Side-chain swaps in an antibody against ATPase subunit delta

The target is F-type H+-transporting ATPase subunit delta from Verrucomicrobiota, possibly a single domain of it.

Target sequence: MKISRQARRKAKALFRLCLEGEVLDPERVRRVVGALIDQKPRGYLAILHRLRQLIAYRIAEKTLSIESAAPLPDEGRSLFAELEARYGPALEKRYSVRPELIGGIRIQRGSTVWDGSINRRLQTLATSLA

Starting antibody Fv, numbered sequentially along its heavy (H:) and light (L:) chains: VH: QVQLLESGAELARPGASVKLSCKASGYSTYSRYMQWVRQRPGQGLEWIGAIYPSRGSVRYSQKFKGKATLTADTSSSTASMQLSSLASEDSAVYYCARDVLADDYWGQGTSVTVSS VL: DIQMTQSPSSLSASLGGKVTITCKANQDILLGEAWYQHKPGKGPRLLIYYTTVLPSGISSRFSGSGSGRDYSFSISNLEPEDAATYYCLQEDSGRVTFGGGTKLEIK

This is the structural model for those sequences.
């Protein structure tokens, strides 16, 4: 869906109303979305679509995920604690085993990815040989 | 329960400074804005500014830049506002509030009187 | 800063009646608008937020409406305790602006 500049600005303003301080508040989200749907201002569906995107991005930004090629002994608990001590608490923490990495660990926080997997190193080599 | 307790009344001379405080209880102040609003005698409510304690980020109304300085101490759950270069027009009741748009927690107000 | 023009500045009305107060913003507002009641010696009290929403415990005699830059607030079936000063408020990008206020007297 193509979203107009006006709808994007309005969605950003509504997104700020969904925050309690700097933190996304589920109760505020329900109230803002409910009010938007109930009032149906002009273009509200496009605004709602963009607002949903902003909320999803914010959730992803506050999510800290660890993927490892083989199971970690503590499911990454100690690494999560270290990363949170260094970069601040996360809204959500996710751990999974991904044999596709071949070896190593992939860490993602928001849009920042630290990929120390063997699969990533092989992909980098393949690209440089093309 | 959420409570905002403001410091006591202030009497000051023109040109002096005062520091008002707002102690919060019943919630974590770390990631919540604290707002400041004033009302001069016979006048309406005026927004002064807000502070986000965990980052120390402040926003000021243009009118109050240079007049008000907002600080916060999350360990004591206390927000503070310093008013500098006081003049008679700064005589007012000053309120702190947690959120003014979707939330209804206000301090009781602090009276500041500036007289020669 | 955003400007809010509230009118009228004062009004007088009879018990059981209805009043309407208006606010005009100098820019478009979407849901970032609220209404407060303020009585002498008390802190302000939130009556309407997000233009039309009543907080828990607020009488349905209070109502809000509006879109764009034009907003209104109404009190129906006026009661003696409704005598107060009423303020509109707008928030945008963490900045807040109050309207000039409307003093309501009940005859």
């Amino acid at each position: 869906m193509k979203i107009s500049r006006q709808a994007r600005r309005k969605a950003k303003a509504l997104f700020r109303l969904c925050l309690e301080g700097e933190v996304l508040d589920p109760e505020r989200v329900r109230r803002v979305v409910g009010a938007l749907i109930d009032q149906k201002p002009r273009g509200y569906l496009a605004i709602l679509h963009r607002l949903r995107q902003l909320i999803a991005y914010r959730i992803a930004e506050k999510t800290l995920s660890i993927e490892s090629a083989a199971p970690l002994p503590d499911e990454g608990r100690s690494l999560f604690a270290e990363l949170e001590a260094r970069y601040g608490p996360a809204l959500e923490k996710r751990y999974s085993v991904r044999p596709e990495l071949i070896g190593g660990i992939r860490i993602q926080r928001g849009s920042t990815v630290w990929d120390g997997s063997i699969n990533r190193r092989l992909q980098t080599l393949a690209t440089s040989l093309a | 329960q959420v409570q905002l307790l403001e410091s006591g009344a202030e009497l000051a001379r023109p040109g002096a400074s005062v520091k008002l405080s707002c102690k919060a209880s019943g919630y974590s102040t770390y990631s919540r804005y604290m707002q400041w609003v004033r009302q001069r005698p016979g006048q309406g409510l005026e927004w002064i500014g807000a502070i986000y304690p965990s980052r120390g980020s402040v926003r000021y109304s243009q009118k109050f830049k240079g007049k008000a300085t907002l600080t916060a101490d999350t360990s004591s759950s206390t927000a503070s506002m310093q008013l500098s270069s006081l003049a008679s027009e700064d005589s007012a009741v000053y309120y702190c509030a947690r959120d003014v748009l979707a939330d209804d927690y206000w301090g009781q107000g602090t009276s500041v009187t500036v007289s020669s | 800063d955003i400007q809010m023009t509230q009118s009228p500045s004062s009004l007088s009305a009879s018990l059981g009646g209805k009043v309407t107060i208006t606010c005009k913003a100098n820019q478009d507002i979407l849901l970032g608008e609220a209404w407060y009641q303020h009585k002498p010696g008390k802190g302000p009290r939130l009556l309407i937020y997000y233009t039309t929403v009543l907080p828990s415990g607020i009488s349905s005699r209070f109502s809000g409406s509006g879109s764009g830059r034009d907003y209104s607030f109404s009190i129906s079936n006026l009661e003696p305790e409704d005598a107060a000063t009423y303020y509109c408020l707008q928030e945008d990008s963490g900045r807040v602006t109050f309207g000039g206020g409307t003093k309501l007297e009940i005859k």

All structures and binding outcomes here come from computation, not measurement.

1. Which way does predicted affinity move with H:D103E? Result: Hardly at all, so the starting design remains the baseline. In CDR-H3, the aspartate has no consistent partner, while the longer glutamate reaches target R31 and forms a salt bridge. A new charge pair does not necessarily bring a gain.

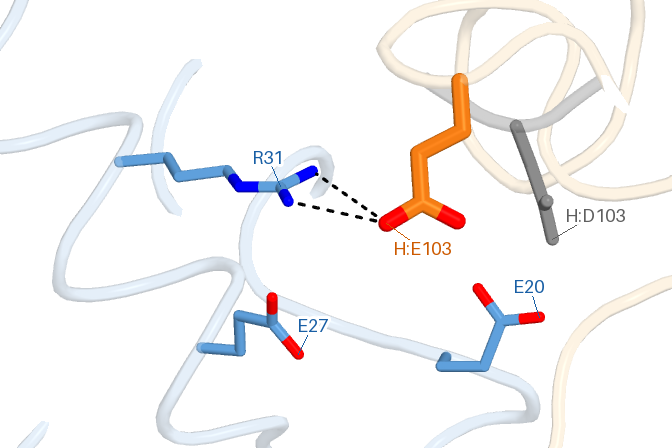
H:D103E near target E20, E27 and R31, with the old side chain gray, the new one orange and target residues blue. The close-ups each come from a single predicted structure, whose polar contacts are dashed; a bond that most other predictions lack is treated as absent in the text.

2. Would L:Y50A be a gain or a loss for predicted binding? Result: A loss. This CDR-L2 tyrosine lies against R31, V32 and A35 on a target helix and has a backbone hydrogen bond to Q39. With alanine, no reliable pose emerges, suggesting that the broad ring helps seat the antibody.

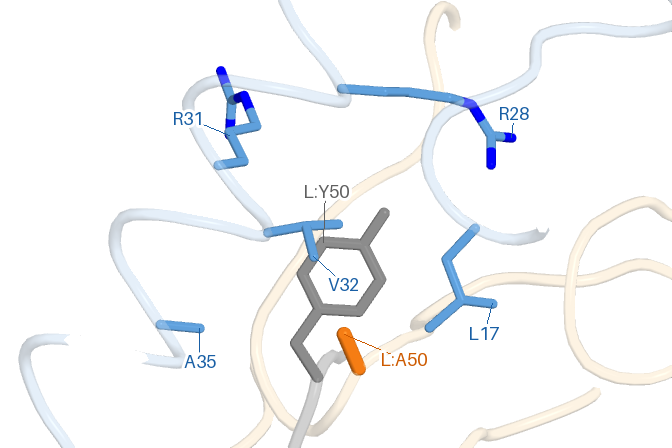
L:Y50A with target R28, R31, V32 and A35.

3. How does H:S31A fare against the baseline in modelled binding? Result: About equally. The CDR-H1 serine only grazes target E20, and alanine makes no lasting contact, so the hydroxyl seems to contribute little. The baseline stands.

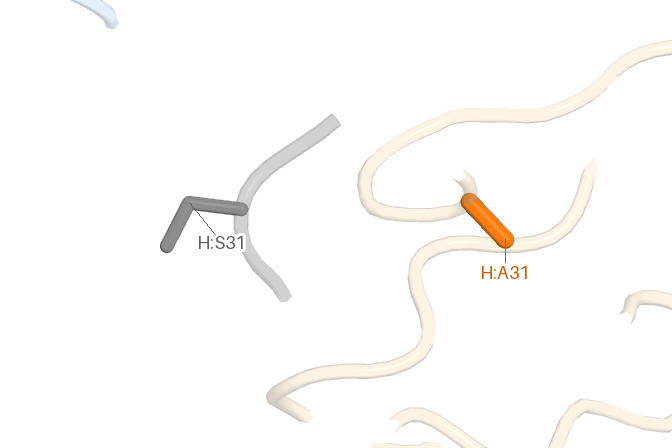
H:S31A, with the old binder laid onto the new pose and no target residue close enough to draw.

4. Is H:L101M + L:L31Q a predicted improvement or a regression? Result: A regression, with no dependable pose. H:L101 in CDR-H3 only brushes target L17, whereas L:L31 in CDR-L1 rests on L14, V32 and A35. A polar amide probably suits that hydrophobic patch poorly, but neither swap is tested alone.

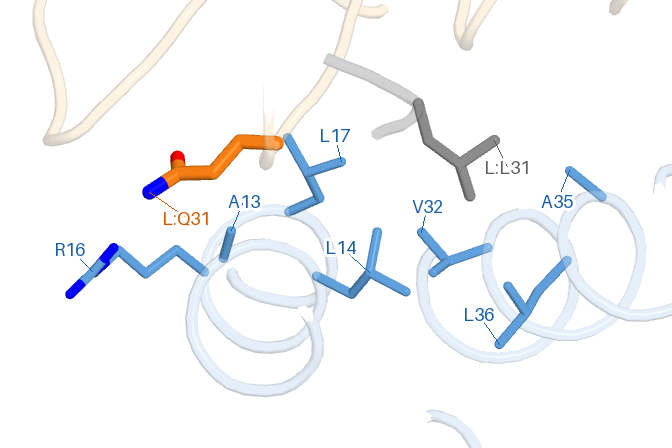
L:L31Q laid onto the earlier pose, among target L14, L17, V32, A35 and L36.

5. Is H:Y52L expected to outperform the baseline? Result: Yes, and it becomes the new baseline. In CDR-H2, the tyrosine sits against G21 in a target loop, while leucine meets neighbouring E22. H:S54 gains a hydrogen bond to E22, H:S31 bonds to it backbone to backbone, and H:R32 now leans on V23. The smaller side chain may let this loop settle against the heavy chain.

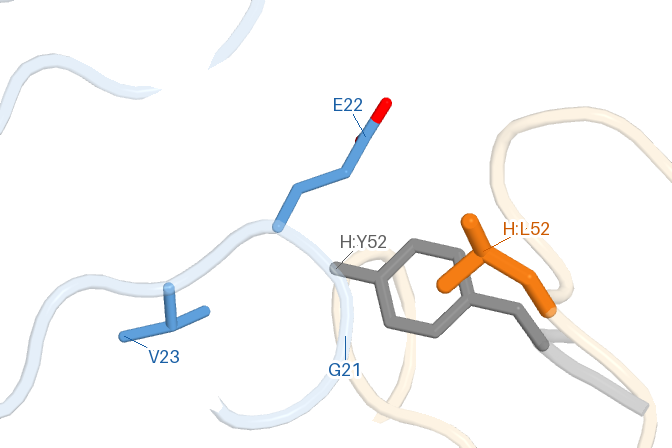
H:Y52L beside target G21, E22 and V23.

6. In which direction does H:D103E + L:S93L shift computed affinity? Result: Sharply downward, leaving no trustworthy pose. In the current baseline, H:D103 forms a salt bridge with target R28 and lies near the like-charged E20, while L:S93 in CDR-L3 just reaches R16. Step 1 casts suspicion on the bulky, nonpolar leucine, but the surroundings of H:D103 have changed since then, so either swap could be responsible.

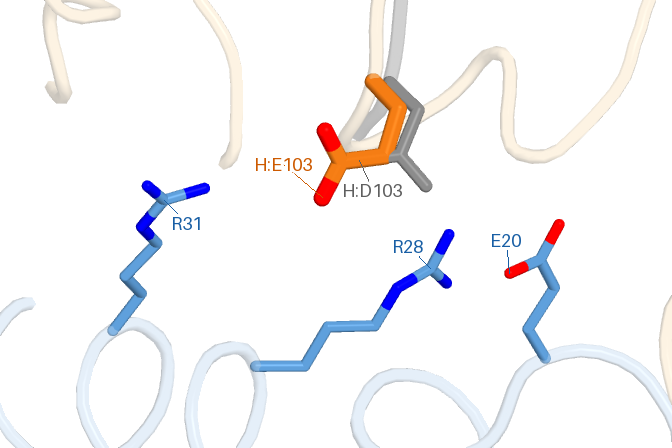
H:D103E laid onto the earlier pose, near target E20, R28 and R31.

7. Does L:D92F bring a predicted gain or a loss? Result: Neither, and the baseline stays. At this CDR-L3 position, neither aspartate nor phenylalanine keeps in touch with the target, which probably explains why so large a chemical change matters so little.

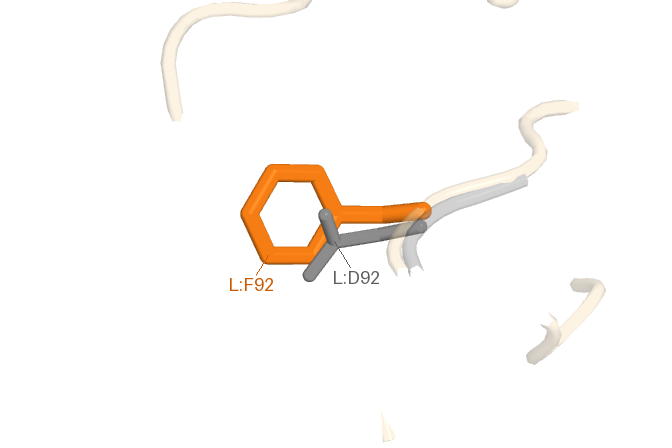
L:D92F, with no target residue close enough to draw.

8. How does the predicted binding of H:S31R + L:L31I compare with the baseline? Result: It is better, and both swaps carry forward. H:R31 keeps the backbone bond to target E22 and adds a salt bridge to it, despite coming close to positively charged K62. L:I31 retains target L14 and A35 and trades V32 for L17 and L36, while L:Y50 gains contact with R28. Charge pairing and a snugger hydrophobic fit are both plausible causes, and the credit cannot be divided.

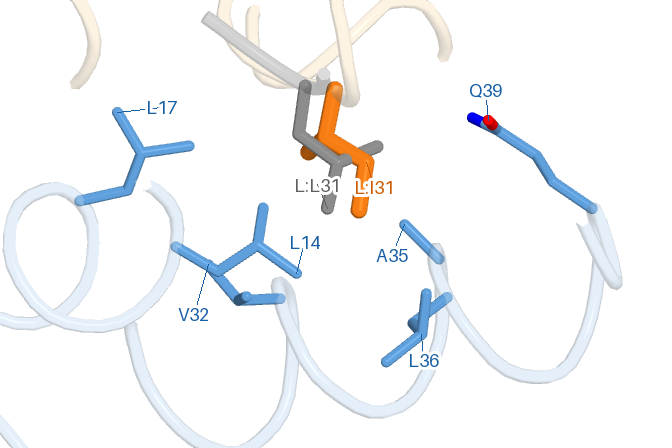
L:L31I among target L14, L17, V32, A35 and L36.

9. In modelled binding, is L:L30V + L:T51V an improvement or a regression? Result: A regression. L:L30 in CDR-L1 spans target K10, L14 and P41, and the shorter valine no longer reaches P41. In CDR-L2, threonine and valine at L:51 both merely skim target Q39. L:Y50 also loses contact with R28. The shortened leucine is the likelier cause, though it is not isolated.

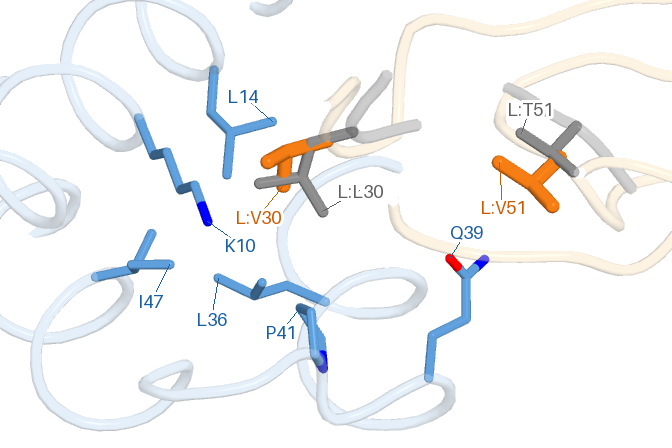
L:L30V + L:T51V near target K10, L14, Q39 and P41.

10. Is H:L52N predicted to beat the baseline? Result: No, it underperforms. Asparagine replaces leucine's packing against target E22 with a hydrogen bond, but H:S54 loses its own bond to E22. One polar contact thus displaces another. Since leucine also beats tyrosine, this position appears to favor a medium-sized nonpolar side chain.

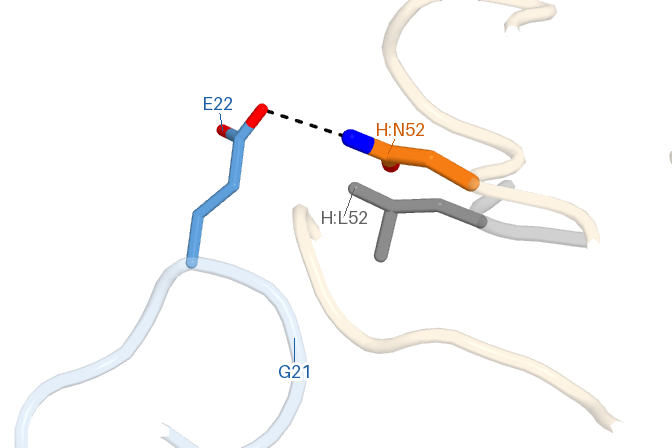
H:L52N beside target G21 and E22.

11. Where does predicted affinity go with H:R32H + L:T51V? Result: It stays about level, and neither swap is kept. In CDR-H1, histidine preserves arginine's packing against target E20 and V23, and a hydrogen bond to the E20 backbone may make up for the lost salt bridge to that residue. L:V51 again skims Q39, and L:Y50 again loses R28. That both are tolerated here points further toward L:L30V as the cause in step 9.

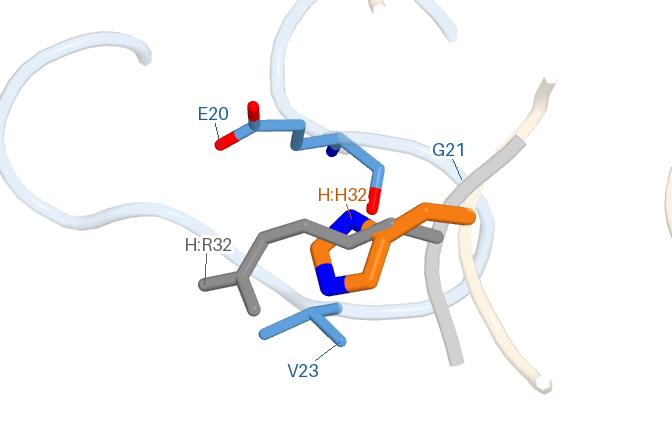
H:R32H with target E20, G21 and V23.

12. Would H:D103N count as a computed gain or a loss in binding? Result: A gain, making it the new baseline. Neutral asparagine gives up the salt bridge to target R28 and only lightly touches R28 and E20. Contacts from H:L101 to L17 and from L:Y50 to R28 also disappear. Relief of repulsion from E20 may outweigh these losses, consistent with glutamate, which keeps the negative charge, bringing no gain earlier.

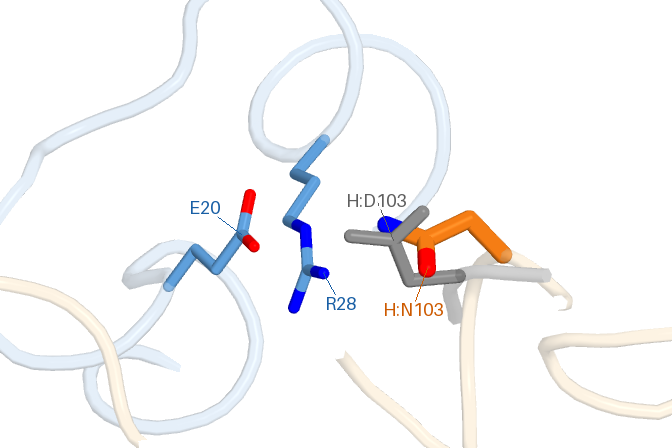
H:D103N near target E20 and R28.

13. How is L:L30F expected to fare against the baseline? Result: It fares worse. Phenylalanine touches the same target K10, L14 and P41 as leucine, and framework residue L:Y49 gains a hydrogen bond to R31. These contacts do not explain the drop, though the rigid ring may fit less comfortably.

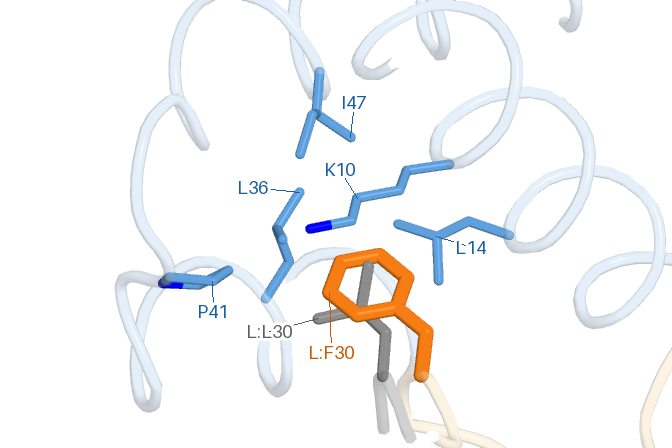
L:L30F with target K10, L14 and P41.

14. Does L:V53R improve or weaken predicted binding? Result: It weakens it. The CDR-L2 valine rests against target R31, whereas arginine forms a salt bridge with E27 and sits near positively charged R30. H:R31 and H:D99 also approach like charges, target R109 and E20 respectively, with H:D99 now touching E20. L:L30 loses K10, and L:I31 loses L17 and L36. The new salt bridge seems to come at the cost of packing across the interface.

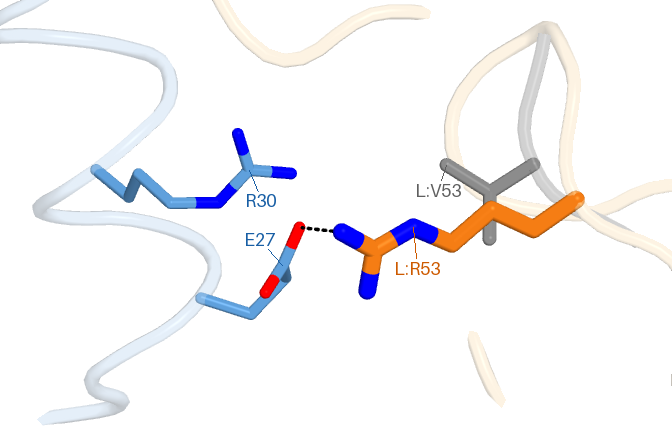
L:V53R near target E27 and R30, with the old binder laid onto the new pose.

15. Does L:V53L outdo the baseline in modelled binding? Result: No, it falls short. Leucine lies against target R31 just as valine does, and L:Y49 gains a hydrogen bond to that arginine. The contacts reveal no clear cause, but both longer side chains tried here do worse, hinting that compact valine fits best.

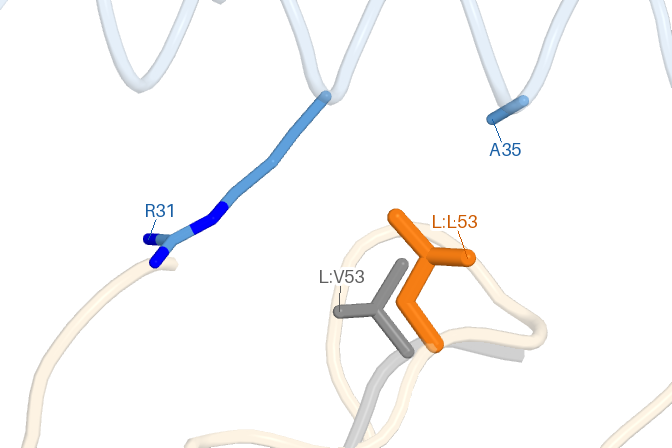
L:V53L beside target R31 and A35.

The best design overall is the baseline from step 12, carrying H:S31R + H:Y52L + H:D103N + L:L31I. Its predicted binding is far better than the starting design's, although confidence in the modelled interface is only moderate.

Final sequence: VH: QVQLLESGAELARPGASVKLSCKASGYSTYRRYMQWVRQRPGQGLEWIGAILPSRGSVRYSQKFKGKATLTADTSSSTASMQLSSLASEDSAVYYCARDVLANDYWGQGTSVTVSS VL: DIQMTQSPSSLSASLGGKVTITCKANQDILIGEAWYQHKPGKGPRLLIYYTTVLPSGISSRFSGSGSGRDYSFSISNLEPEDAATYYCLQEDSGRVTFGGGTKLEIK

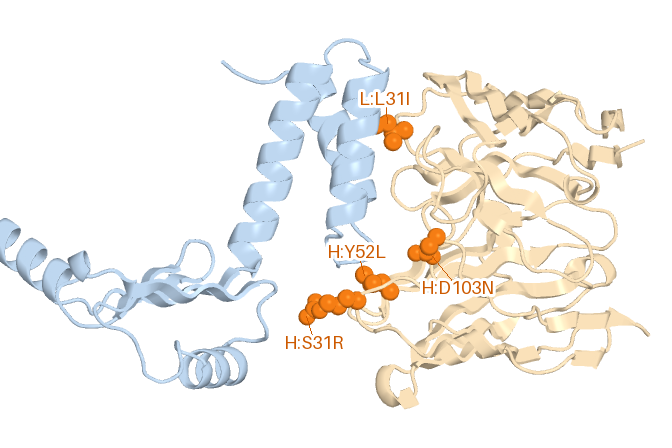
The final complex, with the target pale blue, the binder pale orange and side chains that differ from the start as orange spheres.

So what does this target want from a binder? On its helical face, the predictions favor well-fitted hydrophobic side chains from the light chain. These are leucine at L:30 against K10, L14 and P41, isoleucine at L:31 against L14, L17, A35 and L36, and compact valine at L:53 against R31. The large ring of L:Y50 covers R31 and V32, and the residue also hydrogen-bonds to the L17 backbone. Small, polar L:S93 bonds to R16.

Around the target's acidic E20–V23 loop, the predictions favor positive charges and hydrogen-bond donors from the heavy chain. H:R31, H:S54 and H:R55 engage E22, while H:R32 and H:R98 pair with E20, though histidine appears tolerated at H:32. Nonpolar packing matters here too, with leucine at H:52 against E22 and H:Y33 against G21. H:D99 supplies a salt bridge to target R28, but H:103, close to E20, does best with neutral asparagine.

The predictions argue against removing the L:Y50 ring, enlarging L:L30 or L:V53, and placing tyrosine or asparagine at H:52. With less certainty, because these swaps come in pairs, they also disfavor valine at L:30, glutamine at L:31 and leucine at L:93. Throughout, an added salt bridge or hydrogen bond is not enough by itself, and the favored designs are those in which the neighbouring charges and packing also suit the target.